A minibinder against a small bacterial metal-binding protein

The starting design is a helical minibinder of 93 residues. It lays its fourth helix against the target, with the preceding loop and parts of its first and third helices completing the interface. The target is a small metal-binding protein from bacteria, or possibly one domain of it. All structures and outcomes here come from computation, so every statement about binding is a prediction and not a measurement.

Target sequence: MKDLHCRDVGLNCDFVARGEDENEIVKQAGRHAQQAHGMTVTQELTETVRGLIHDESSEAHRQSMARR

Starting binder sequence: SFLASLSPEERRAVREVRDWLTREQQRRGGSREAARRVLREAKRRFGGRIAEYLAEQERRAEAQPRLLDDAFLGYAIIGINFLERRIEEEEAS

On the binder's fourth helix, I78 rests against target V9, M39 and L45, while Y75, I77, N81, F82 and R85 make further contacts around it. Binder loop residues L67, L68 and A71 lie along target H37 and M39. Binder Q25 hydrogen-bonds to the backbone of target G10, and binder R60 forms a salt bridge with target E44. Each candidate makes substitutions in the template, the best design so far, and is compared with it.

The first candidate changes L to V at position 67 and A to I at position 71, and scores below the template. In the template these loop residues touch target M39 and H37 respectively; the candidate has no reliable placement on the target. Both new side chains branch close to the backbone and may fit the loop poorly, but their effects cannot be separated.

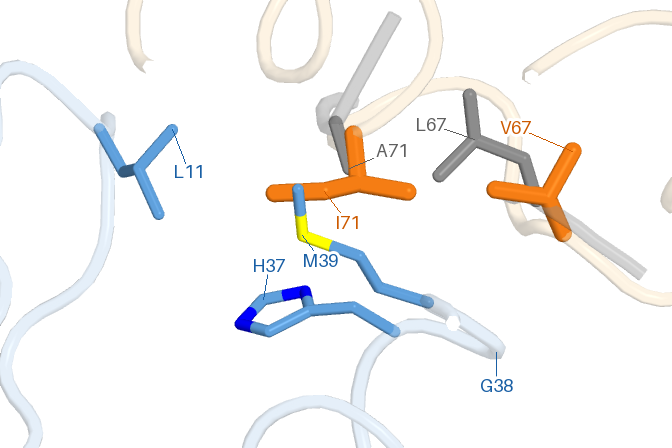
Binder L67V and A71I near target L11, H37, G38 and M39, with old side chains gray, new ones orange and target residues blue. These views use one predicted model apiece and draw its polar contacts as dashes; a bond that most other predictions lack is treated as absent in the text.

With Q to P at position 64, the design scores far below the template. The glutamine, also in the loop, hydrogen-bonds to target T40, and no dependable binding mode emerges with proline. Proline cannot donate a hydrogen bond and restricts the backbone, so it may distort the loop as well as removing a contact.

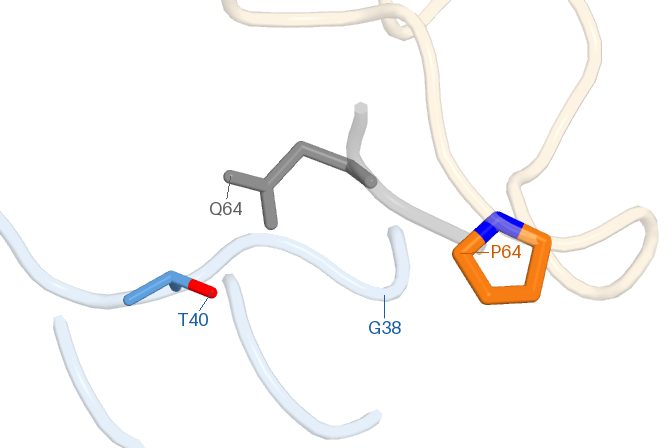
Binder Q64P, laid onto the earlier design's pose, with target G38 and T40.

Pairing N to R at position 81 with E to L at position 84 gives a candidate that scores above the template and replaces it. On the fourth helix, N81 hydrogen-bonds to the backbone of target V9 and touches T48. The longer arginine bonds instead to the backbone of target D8 and lies against both V9 and T48. Position 84 has no steady target contact with either residue. Arginine's combination of a greasy stem and a polar tip is a plausible explanation, though the gain belongs to the pair.

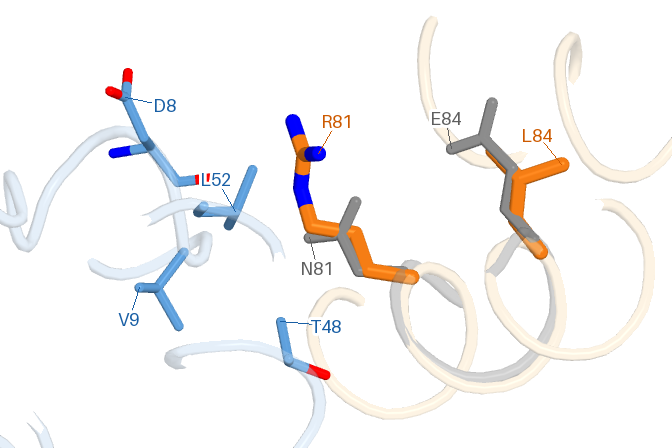
Binder N81R and E84L with target D8, V9, T48 and L52.

Changing L to K at position 67 scores below the new template. The leucine lies against target M39 and shares a backbone hydrogen bond with G38, whereas lysine holds no lasting contact. The loop's other contacts shift: binder R66 bonds to the backbone of target Q35 and binder D70 engages H37, but binder Q64, L68 and A71 give up contacts with target T40 and H37. A charged side chain seems a poor partner for methionine.

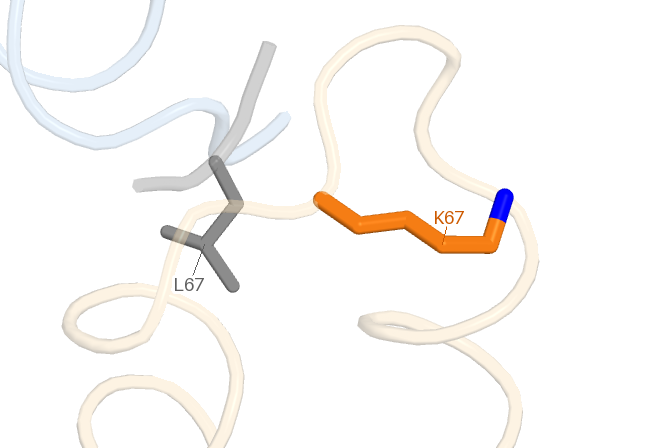
Binder L67K, with the old binder laid onto the new pose and no target residue close enough to draw.

A to L at position 71, made alone, scores far below the template. The alanine's methyl group sits against target H37, and with leucine the complex cannot be modelled with confidence. The larger group may simply lack room.

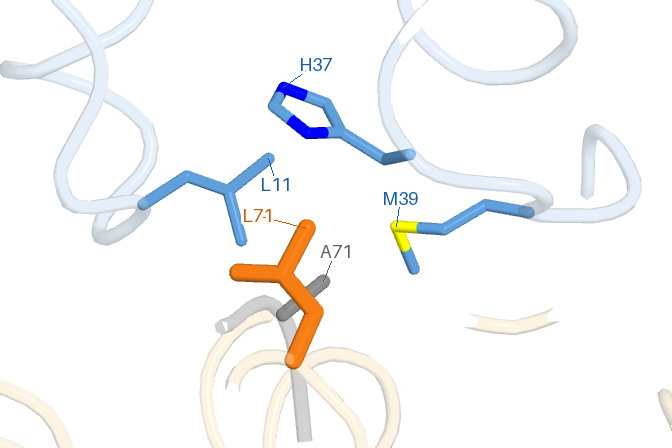
Binder A71L with target L11, H37 and M39.

A candidate with A to K at position 71 also scores far below the template. Again the close contact with target H37 gives way to an uncertain placement. Isoleucine, leucine and lysine differ in shape and charge but are all larger than alanine, which suggests that size is the limit here.

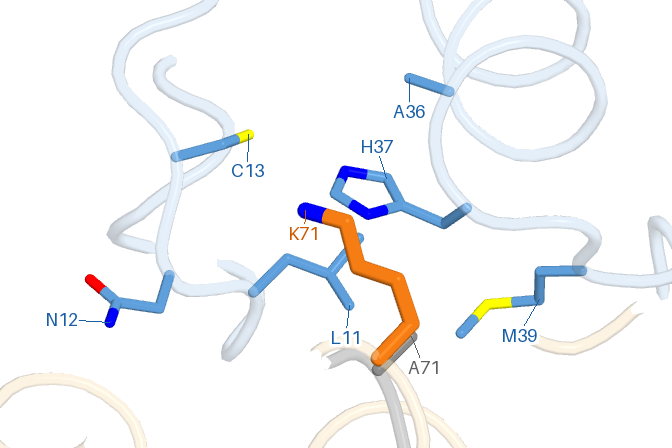
Binder A71K, laid onto the earlier design's pose, with target L11, N12, C13, A36, H37 and M39.

Substituting I to K at position 78 yields a design that scores far below the template. The isoleucine nestles among target V9, M39, E44 and L45, and its backbone hydrogen-bonds to T48. With lysine, no convincing arrangement is found. Burying a charge in this mostly hydrophobic patch is probably costly, even with a glutamate nearby.

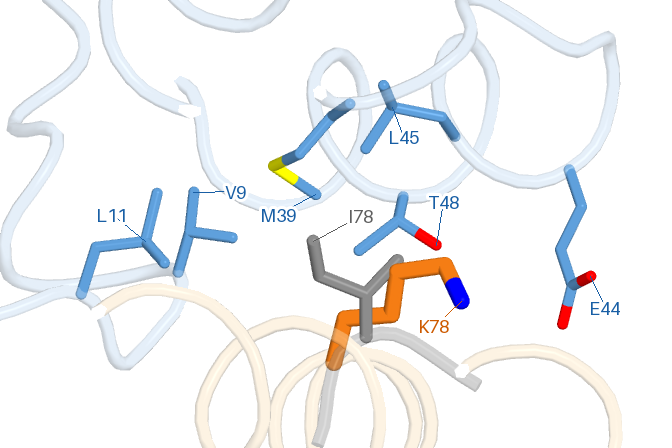
Binder I78K with target V9, L11, M39, E44, L45 and T48.

With L to G at position 67, the candidate scores far below the template. Glycine only grazes target G38, losing leucine's hydrogen bond there and its contact with M39. Binder A71 now meets M39 and binder Y75 bonds to the backbone of target T40, but hydrogen bonds from binder Q64, L68 and I78 disappear. Taken with the lysine result, this suggests that leucine's nonpolar bulk helps seat the whole loop.

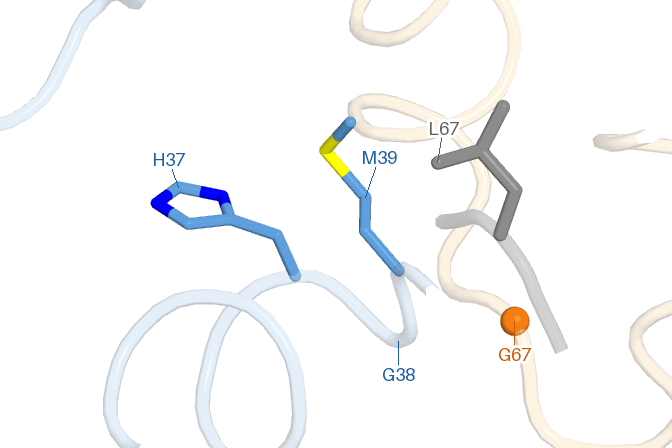
Binder L67G with target H37, G38 and M39.

The substitution I to E at position 78 scores far below the template. The fit against target V9, M39 and L45 is replaced by a complex too uncertain to interpret. Since charges of both signs fare badly, the site appears to need a hydrophobic side chain.

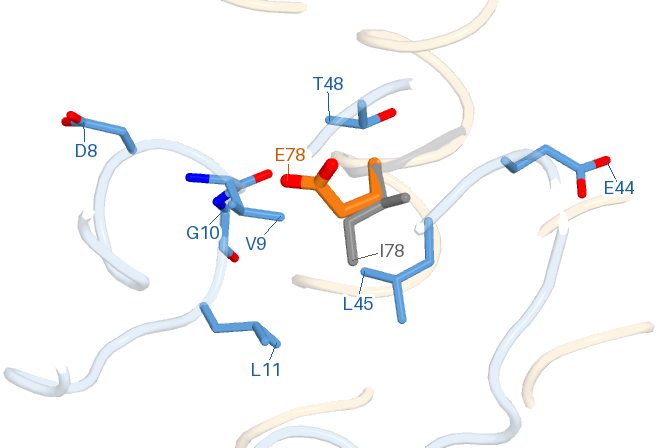
Binder I78E, laid onto the earlier design's pose, with target D8, V9, G10, L11, E44, L45 and T48.

T to M at position 22 scores above the template and is carried forward. Threonine, on the first helix, has no consistent contact with the target, while methionine reaches target G10. Binder R81 also gains a contact with target L52, although the bond from binder I78 to T48 drops out. Glycine leaves its backbone exposed, and a long, flexible side chain is well suited to lying across it.

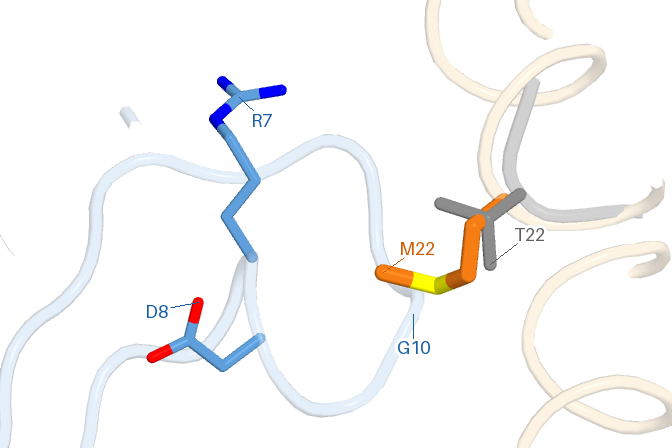
Binder T22M with target R7, D8 and G10.

Another candidate combines Q to K at position 57, R to E at position 60 and E to R at position 89. It scores above the template and takes its place. On the third helix, the salt bridge to target E44 passes from R60 to K57, where glutamine had no steady contact. E60 now puts a like charge near E44, and binder I78 no longer touches that residue. R89, on the fourth helix, newly brushes target E47. The new positive charges suit these acidic neighbours, but no substitution can be credited alone, and E60 may be merely tolerated.

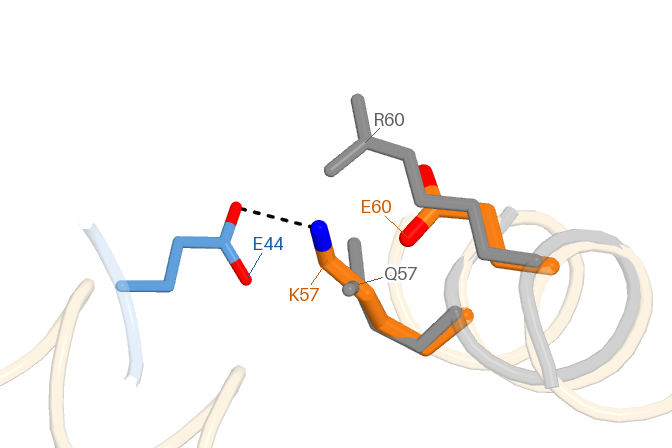
Binder Q57K and R60E with target E44.

Making M to L at position 22 together with I to V at position 80 scores below the template. Methionine by now lies against both target D8 and G10, while leucine only skims G10. Position 80 stays out of steady contact. Lost reach at position 22 is the likelier cause, though valine could affect the binder's own packing.

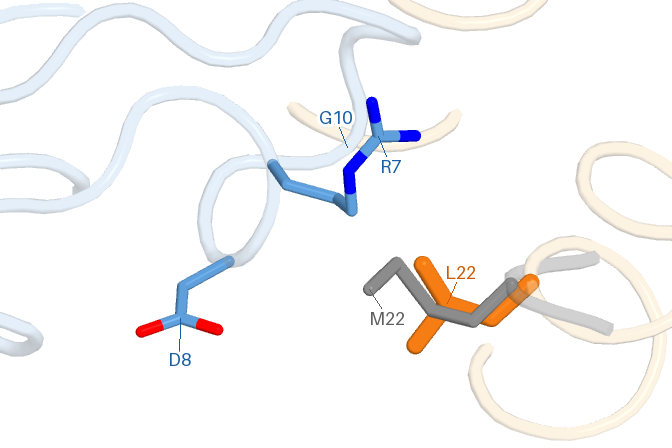
Binder M22L with target R7, D8 and G10.

R to N at position 66 scores about level with the template, which is kept. In this loop position, arginine makes glancing contact with target H37 and G38, and asparagine settles against G38. The closer contact brings no evident benefit.

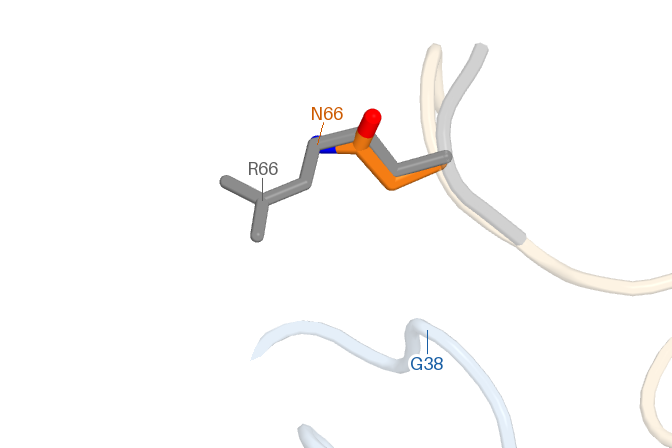
Binder R66N with target G38.

A candidate carrying A to K at position 13 and L to K at position 68 roughly ties with the template and is not adopted. Position 13, on the first helix, has no steady target contact either way. K68 keeps both the leucine's contact with target H37 and the backbone hydrogen bond to it, an interaction that needs no particular side chain.

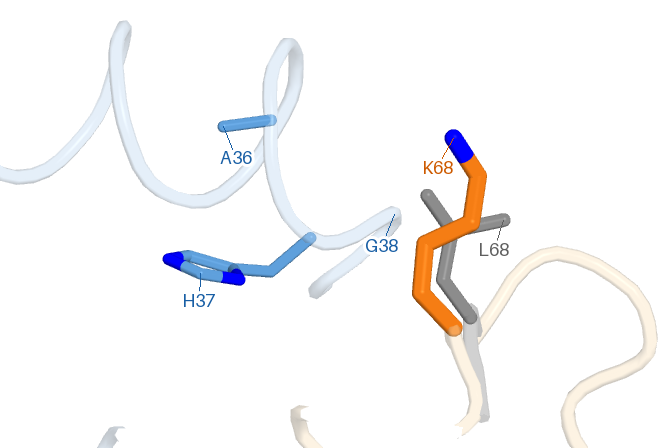
Binder L68K with target A36, H37 and G38.

Changing G to S at position 30 scores below the template. Serine adds a hydrogen bond to target N12 from a loop position that had no steady contact, but binder M22 loses its hold on target G10. The new bond may not repay that loss, or the loop may need glycine's flexibility.

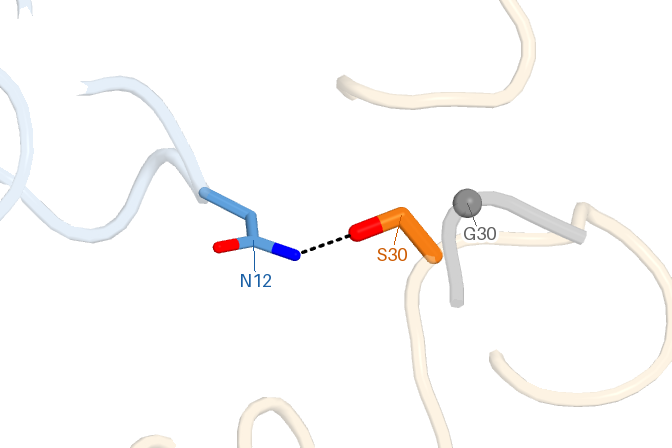
Binder G30S with target N12.

V to A at position 17, combined with L to K at position 68, scores about the same as the template, which again stays. Neither residue at position 17, on the first helix, engages the target steadily, and K68 once more preserves the contacts with target H37. Lysine thus appears acceptable at 68, unlike at neighbouring 67.

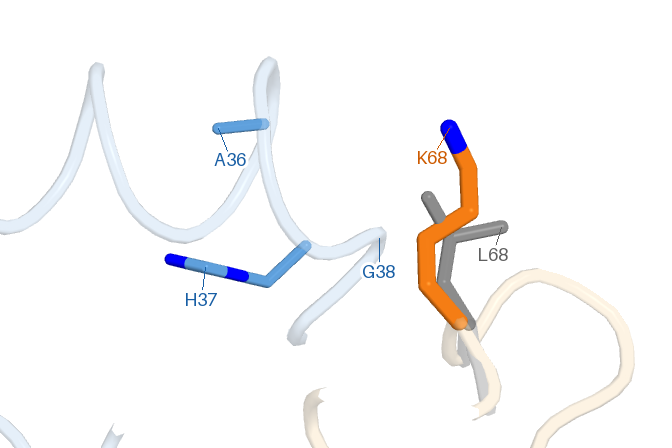
Binder L68K with target A36, H37 and G38.

With R to V at position 81, the design scores below the template. Arginine bonds to the backbone of target D8 and lies across V9, T48 and L52; valine keeps only T48. Binder M22 also loses target D8 and G10. New contacts from binder I78 to target L11 and from binder R85 to target G51 do not compensate, nor does the loss of the like-charge approach to E44. This single substitution supports a role for arginine's length and polar tip.

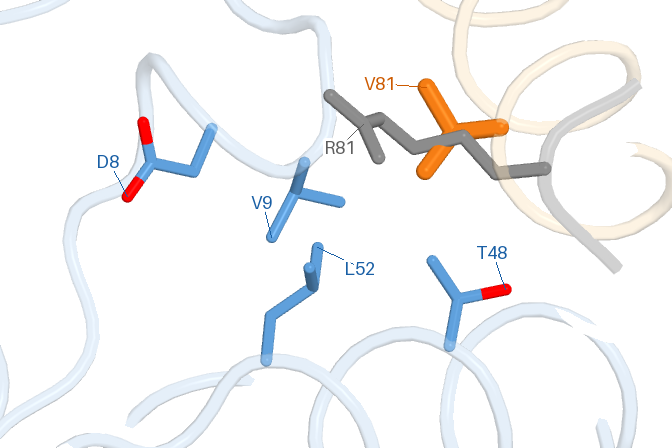
Binder R81V with target D8, V9, T48 and L52.

The best design is therefore the template carrying T22M, Q57K, R60E, N81R, E84L and E89R. It scores far above the starting design, and its interface is predicted with confidence.

Final binder sequence: SFLASLSPEERRAVREVRDWLMREQQRRGGSREAARRVLREAKRRFGGRIAEYLAEKEREAEAQPRLLDDAFLGYAIIGIRFLLRRIEREEAS

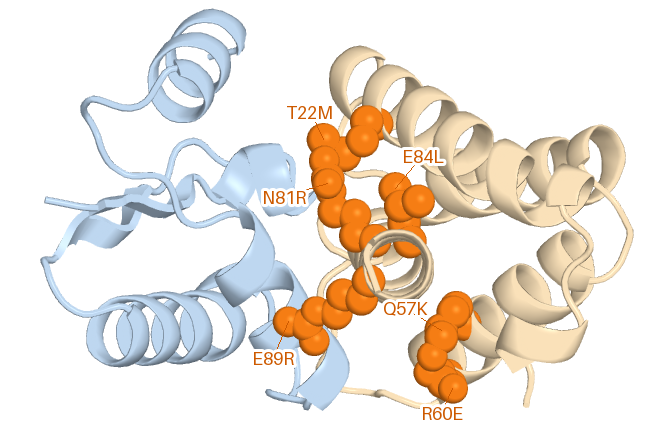
The whole final complex, with the target pale blue, the binder pale orange and side chains that differ from the start as orange spheres.

For this target, the predictions favor a hydrophobic centre, with binder I78 against target V9, M39 and L45, flanked by Y75, I77 and F82. They favor long side chains around the target's D8 to G10 stretch, namely arginine at binder position 81 and methionine at 22, with binder Q25 bonding to the G10 backbone. A positive partner for target E44, here binder K57, is present in every template. In the binder loop, the predictions favor leucine at 67 against target M39 and a small alanine at 71 against target H37, while 66 and 68 allow some variation. They weigh against charge at 78, bulk at 71, lysine or glycine at 67, proline at 64, serine at 30 and shorter side chains at 22 or 81.